Side-chain changes in a minibinder against a DsbD N-terminal domain protein

The target was the thiol:disulfide interchange protein DsbD N-terminal domain-containing protein from a Bacteroidota bacterium.

Target sequence: MNCCSLFLFVVLSLFGDQQKQFVSFNDTEVRISEEKEILIITLPFTIDEGYHIQAESETLNNLIATEISFEKNGSFDILYYKFSLTNYETVVLNEFSHRVLSDKVEVTLALKFKENKSKKGLGLNGELYYQACDDQRCFFPRSLAFNVAL

Starting binder sequence: MRLELSADVEAILDQASFYWFRKGDELYFRVELPAADPEQAREAAEEVRRVYKGNPEIDIRIR

This is the structural model for those sequences.
């Protein structure tokens, strides 16, 4: 185990600089419930203190609005989704007023398994695409991948 | 579909700063790219323009 660590450790240190994320997916706080053969899944995210991301419906000011996407799967359909628990704020940046999300964000989706499909071992893969800002500047958009076991 | 970018270009983009900048009566959306290598700077700038397709007011600067 340790015999190759000197050179691998140096290489891992060079490759350890992952793109900084300003949002975390709280995988242990995912909630799943079933209503009339439909799974209702709540996806919780936390936005780092001191930062905000653009509201999902905001199209003004040239900043990238927050988007969520899900990998297609032959075993289920996504019926709808929405940003369901949000700390919306209105901020003014260089005279532009726009809506942002801060602190906690939840996305709720409805998922229906296709008939005659096994539910065993299925996962929901997704991505949150967002552009974060602090009080002074914004950063290049980030992609946050997440997975939920069904 | 996202284009594959080199690790060096991704690092430049990761450190980029985006902000509004006013000069006189005009308002600019400025992006500062911390790139020393001219080819990497050009590639990073092209990616910024791709992400902001259709924004003629974006002001990209190489530091």
């Amino acid at each position: 185990m340790n015999c190759c660590s000197l050179f691998l450790f140096v290489v891992l240190s060079l490759f350890g600089d992952q793109q900084k994320q300003f949002v975390s997916f709280n995988d242990t706080e995912v909630r799943i419930s079933e209503e009339k053969e439909i799974l209702i899944i709540t996806l919780p995210f936390t936005i780092d203190e001191g930062y905000h991301i653009q509201a999902e419906s905001e199209t003004l000011n040239n900043l990238i609005a927050t988007e969520i996407s899900f990998e297609k799967n032959g075993s289920f359909d996504i019926l709808y989704y929405k940003f369901s628990l949000t700390n919306y704020e209105t901020v003014v940046l260089n005279e532009f007023s726009h809506r942002v999300l801060s602190d906690k964000v939840e996305v709720t989706l409805a998922l229906k398994f296709k008939e005659n499909k096994s539910k065993k071992g299925l996962g929901l893969n997704g991505e949150l695409y967002y552009q974060a800002c602090d009080d002074q500047r914004c950063f290049f958009p980030r992609s946050l991948a997440f997975n939920v076991a069904l | 579909m996202r284009l594959e970018l080199s690790a060096d270009v991704e690092a430049i983009l990761d450190q980029a700063s985006f902000y509004w900048f006013r000069k006189g009566d005009e308002l600019y959306f400025r992006v500062e790219l911390p790139a020393a290598d001219p080819e990497q700077a050009r590639e990073a700038a092209e990616e910024v323009r791709r992400v902001y397709k259709g924004n003629p007011e974006i002001d990209i600067r190489i530091r």

All structures and effects on binding described here were computed, and none was measured.

Round 1 made the change Y52→E in a binder loop, where the tyrosine had rested against target N62 and I64 and hydrogen-bonded to Q131. Given this change, the variant was expected to surpass the starting design in binding, and it became the parent. The glutamate only grazed target N61, N62 and I64, while binder E47 came to lie against target F140. The tyrosine's hydrogen bond was apparently dispensable, although the contacts did not explain the gain.

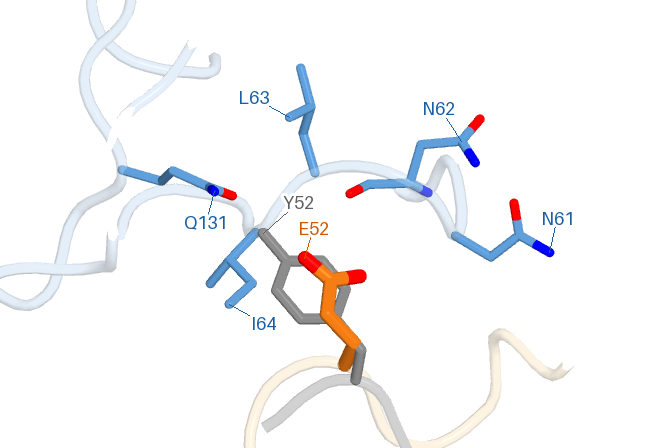
Y52→E beside target N61, N62, I64 and Q131, with the old side chain gray, the new one orange and target residues blue. Throughout, dashed lines are the polar contacts of just the one model drawn; the text counts only contacts that most of the models share.

Round 2 combined Q15→N/R22→K/E52→D. Binder Q15, in the first helix, had brushed target R137, R22 in the first strand had formed a salt bridge with target E95, and E52 had made only light contact. The variant was predicted to bind more weakly than the parent, which was retained. D52 hydrogen-bonded to target N62, but N15 and K22 found no stable partner. Lysine keeps arginine's charge with less reach, so the lost salt bridge may have contributed.

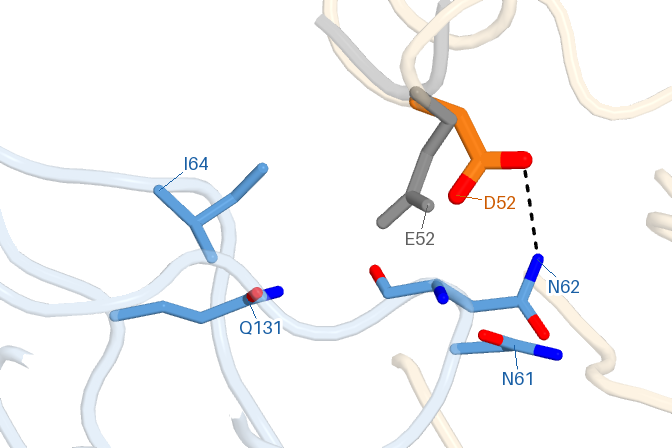
E52→D beside target N61, N62, I64 and Q131.

Round 3 tested F18→H/L27→Y. Binder F18, in the first strand, had shared a backbone hydrogen bond with target C138 and nestled against C138, F139 and F140, while L27 in the second strand had skimmed target N94. Modelled binding suffered greatly, and the pair was dropped. The variant could not be placed reliably on the target. Polar histidine may have suited that hydrophobic patch poorly, though the bulkier tyrosine could also have been responsible.

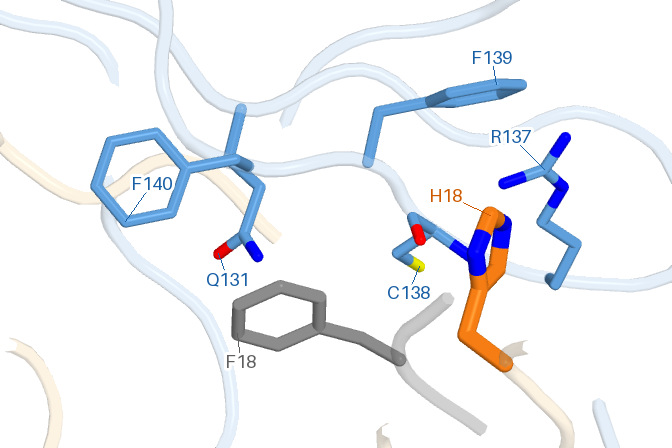
F18→H near target C138, F139 and F140, with the variant superimposed on the parent's pose.

Round 4 introduced L13→K/D14→S into the first helix. Binder L13 had leaned on target F140, and D14 had held target R142 through a salt bridge and a backbone hydrogen bond. In this binder, the pair was a large predicted setback and was discarded. No trustworthy binding arrangement emerged. Placing a charge beside a phenylalanine and removing an arginine's acidic partner were both plausible causes.

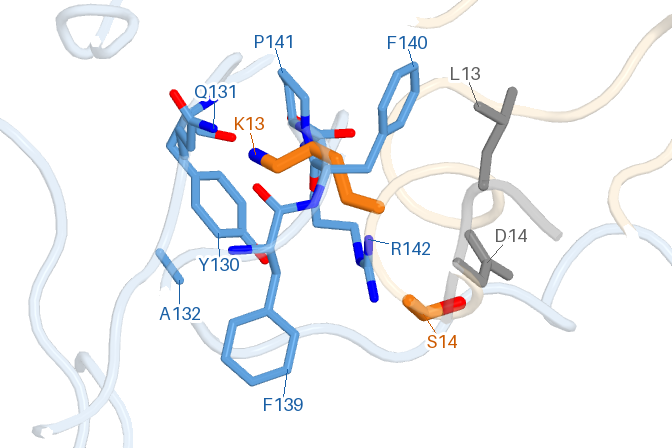
L13→K/D14→S near target F140 and R142, with the variant superimposed on the parent's pose.

Round 5 made L27→E/N55→S. Binder L27 had lightly touched target N94, and the loop residue N55 had done the same with target N61 and N62. The mutant looked like a step backward in the prediction, so the parent stood. E27 grazed target N62 and F96, and S55 grazed N62. Binder A16 lost a backbone hydrogen bond to target R137, and R22 lost its salt bridge to E95, suggesting that the cost arose partly away from the changed sites.

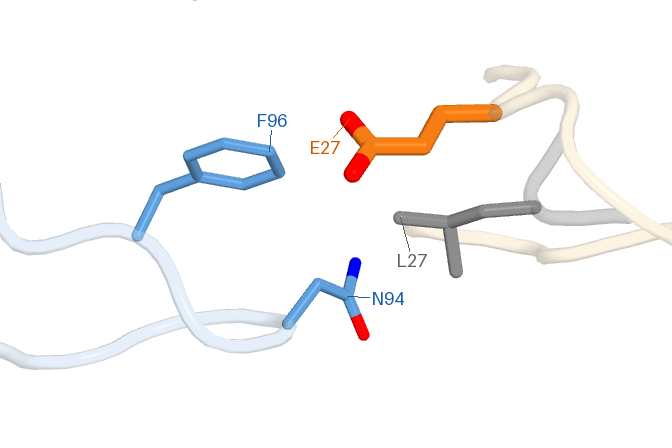
L27→E near target N94 and F96, with the parent superimposed on the new pose.

Round 6 replaced aromatic residues on neighboring strands with W20→L/F29→L. Both had rested on target N62 and L63, and binder W20 had also covered target L93 and F96. The variant was expected to roughly equal the parent in binding and was not adopted. L20 lay against target L63 and L93 and made a backbone hydrogen bond to N94, whereas L29 kept only faint contact. New contacts from binder L27 to target N62 and from V48 to F140 may have offset the losses.

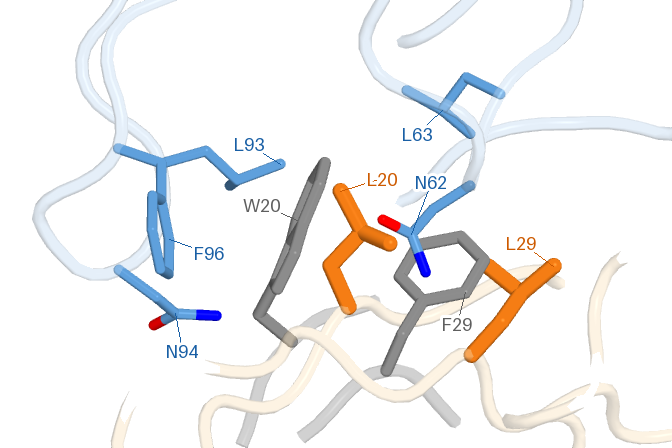
W20→L/F29→L beside target N62, L63, L93, N94 and F96.

Round 7 made W20→L alone, again removing the tryptophan that had spanned target N62, L63, L93 and F96. Binding was predicted to be stronger than the parent's, and the change was carried forward. Binder L20 and R22 both settled against target F96, L27 against N62 and V48 against F140, although the salt bridge to E95 was lost. A smaller hydrophobic side chain perhaps let the binder seat more closely. Comparison with round 6 implied that F29→L had been a cost in that background.

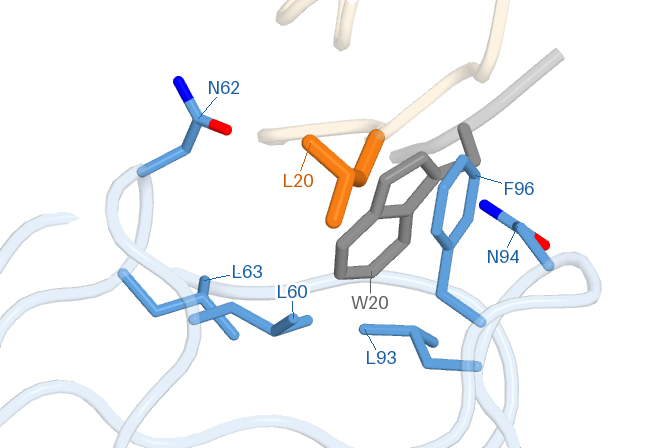
W20→L beside target L63, L93, N94 and F96.

Round 8 tested L27→P/E52→F. Binder L27 now lay against target N62 and F96, while E52 hardly reached N62, I64 and Q131. Computed binding improved, and this variant became the parent. P27 kept the leucine's contacts and added a backbone hydrogen bond to target N62, and F52 fitted against I64, Q131, F140 and P141. Binder R22 regained its salt bridge, and N55 bonded to the backbone of target N62. A nonpolar ring probably suited that largely hydrophobic surface, but its share could not be separated from the proline's.

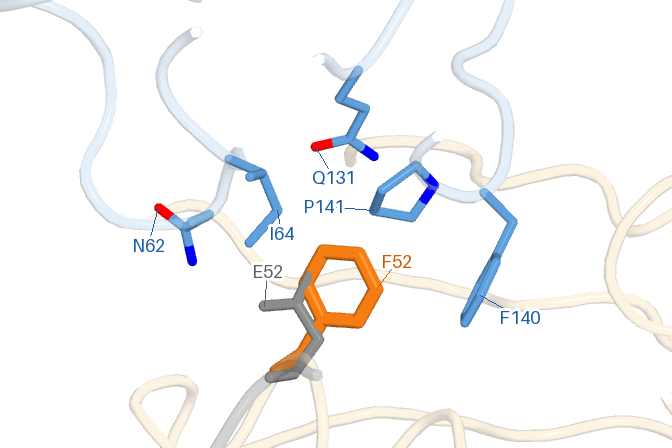
E52→F beside target I64, Q131, F140 and P141.

Round 9 combined F21→S/D25→N/F29→H. Binder F21 had skimmed target N94 and F96, the loop residue D25 had skimmed F96, and F29 had rested on N62 and L63. The set was a predicted setback for binding and was not kept. S21 and N25 remained peripheral. H29 hydrogen-bonded to the backbone of target N62 but left L63, and binder N55 lost its own bond to that backbone. The variant may thus have given up hydrophobic contact merely to exchange hydrogen bonds.

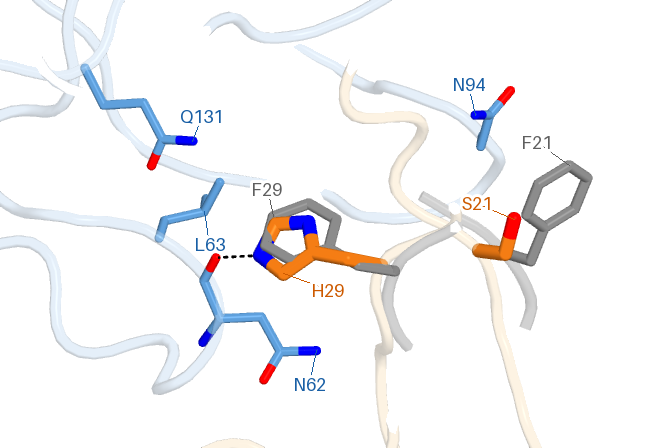
F21→S/F29→H beside target N62, L63 and N94.

Round 10 made F52→K/N55→Y. Binder F52 had covered target I64, Q131, F140 and P141, and N55 had hydrogen-bonded to both the side chain and backbone of target N62. The mutant looked like a large step backward in the model and was set aside. K52 turned to target N62 and bonded to its backbone, while Y55 only brushed N61 and N62. Losing the ring's packing together with the asparagine's bonds probably accounted for the decline.

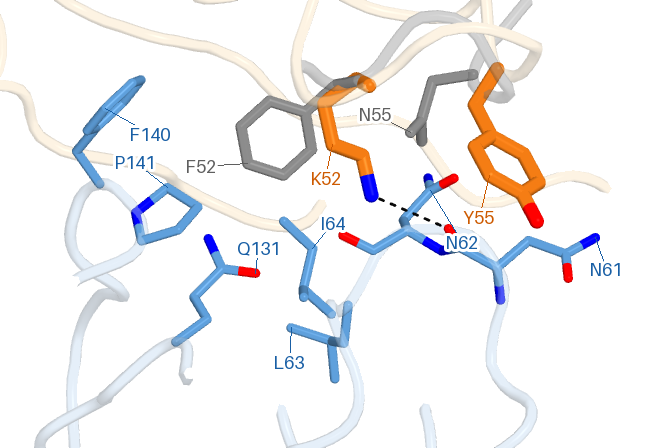
F52→K/N55→Y beside target N62, I64, F140 and P141.

Round 11 tested Y19→F/F52→Y/N55→T. Binder Y19, in the first strand, had lain along target R137, F52 against the patch around I64 and F140, and N55 had bonded to N62. The variant was expected to fall short of the parent, which was retained. F19 kept the R137 contact. Y52 touched target I64 and bonded to Q131 but left F140 and P141, T55 made no hydrogen bond, and binder L20 slipped off target F96. The loop changes seemed the likelier cause.

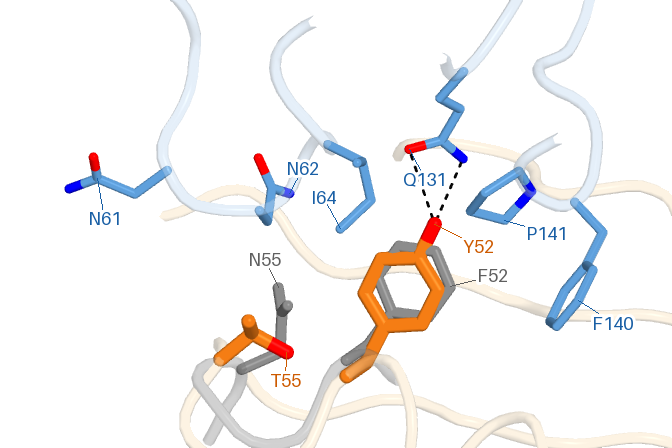
F52→Y/N55→T beside target N61, N62, I64, Q131 and F140.

Round 12 made L20→S, at a binder residue that had packed against target L93 and F96 and formed a backbone hydrogen bond to N94. Binding was predicted to be much weaker, and the leucine stayed. S20 preserved the backbone bond but none of the packing, and binder N55 lost its bond to the backbone of target N62. Serine was presumably too small and polar to cover this hydrophobic site.

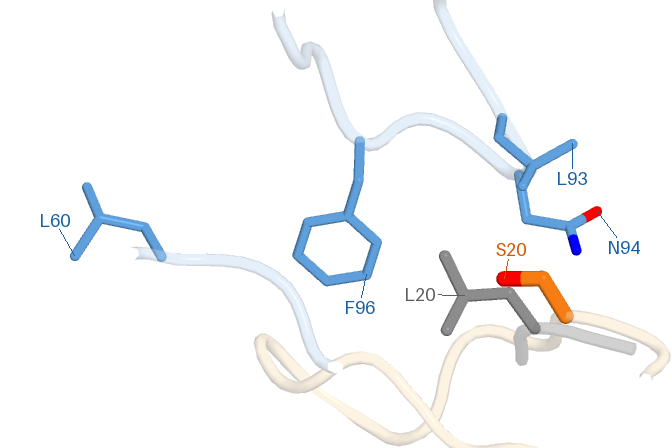
L20→S beside target L93, N94 and F96.

Round 13 combined F18→L/F29→L/R63→H. Binder F18 had engaged target C138, F139 and F140, F29 had rested on N62 and L63, and R63 in the third strand had had no lasting target contact. Modelled binding improved, and all three changes were carried forward. L18 kept the backbone bond to target C138 and the packing on C138 and F139, L29 only grazed N62, and H63 stayed clear of the target. Binder L20 gained contact with target L63, so smaller neighbors may have made room for it, although no change could be credited individually.

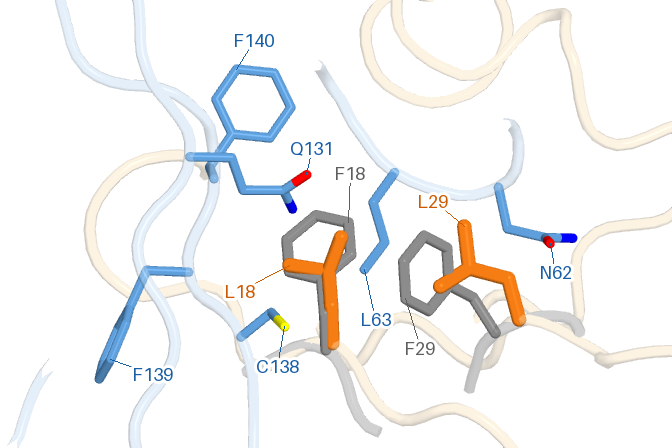
F18→L/F29→L beside target N62, L63, C138, F139 and F140.

Round 14 made F52→Y/D59→E. Binder F52 had sat against target I64, Q131, F140 and P141, whereas D59 in the third strand had made no persistent contact. The pair was a predicted setback and was dropped. E59 likewise stayed off the target. Y52 bonded to target Q131 and touched I64 and F140, but both it and binder V51 lost P141, and N55 lost its bond to the N62 backbone. As in round 11, the added hydroxyl may have drawn the ring out of its preferred position.

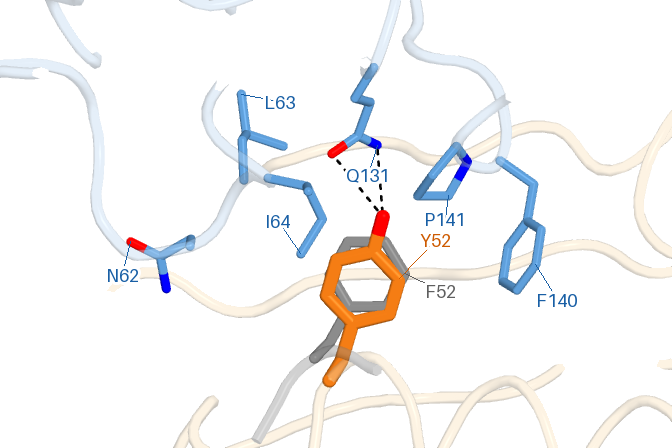
F52→Y beside target I64, Q131, F140 and P141.

Round 15 tested E26→V in the second strand, where the binder's glutamate had just reached target F96. The mutant looked essentially neutral in the prediction, and the parent was kept. V26 had no regular contact with the target, consistent with a position that contributed little to the interface.

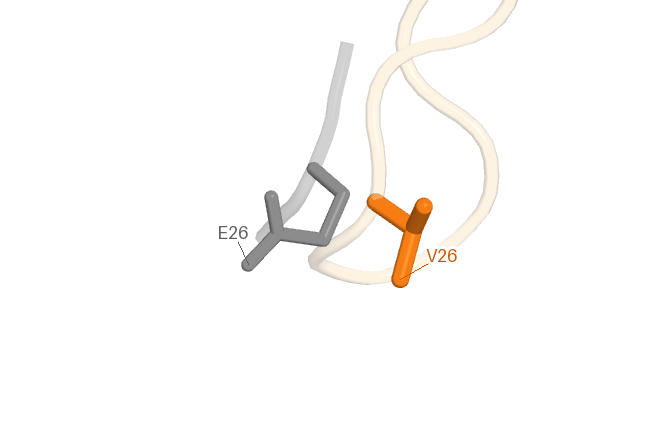
E26→V, with no target residue near enough to be drawn.

Round 16 made D14→Q. The binder's aspartate had hydrogen-bonded to target Q19 and held R142 by a salt bridge and a backbone hydrogen bond. The variant was expected to about equal the parent and was not adopted. Q14 lost the salt bridge and the bond to Q19, but still lay against both residues, kept the backbone bond to R142 and added a bond to the backbone of target K20. The negative charge therefore seemed replaceable by other polar contacts.

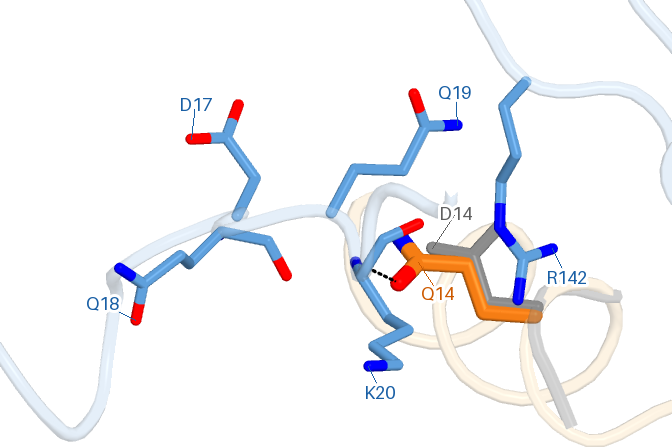
D14→Q beside target Q19, K20 and R142.

Round 17 combined L20→F/F21→Y/L29→F. Binder L20 had fitted among target N62, L63, L93 and F96, while F21 had grazed F96 and L29 had grazed N62. Binding was predicted to be much weaker than the parent's, and the changes were discarded. F20 kept most of the leucine's contacts but lost target F96, and Y21 and F29 touched the target only lightly. Crowding by the larger rings was possible, but the contacts alone did not explain the size of the drop.

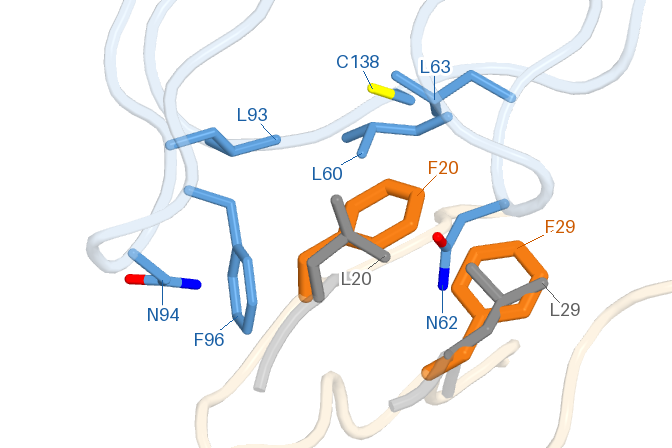
L20→F/L29→F beside target N62, L63, L93 and F96.

The best design overall came from round 13 and carried F18→L/W20→L/L27→P/F29→L/Y52→F/R63→H relative to the start. It was predicted to bind far better than the starting design, with a confidently modelled interface.

Final binder sequence: MRLELSADVEAILDQASLYLFRKGDEPYLRVELPAADPEQAREAAEEVRRVFKGNPEIDIRIH

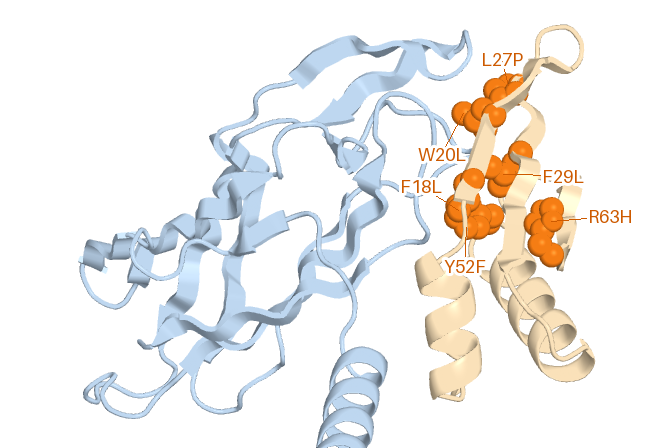
The final complex, with the target pale blue, the binder pale orange and side chains differing from the start as orange spheres.

The predictions favored a binder that covered two hydrophobic regions of this target. At target L63, L93 and F96, binder position 20 did best as leucine, which outperformed tryptophan and serine in single changes, with P27 adjoining F96. Across target I64 and C138 to P141, they favored nonpolar residues in L13, L18, V51 and F52, with a backbone hydrogen bond from position 18 to C138. Polar contacts bordered these regions: binder N55 with target N62, R22 with E95, S17 with R137, and aspartate or glutamine at position 14 with R142.

The predictions disfavored serine at binder position 20 and, in combined changes, polar or charged residues at 13 and 18, added aromatic bulk at 20 and 29, replacement of N55, and tyrosine or lysine in place of F52. New hydrogen bonds generally did not appear to repay the loss of well-fitted hydrophobic packing.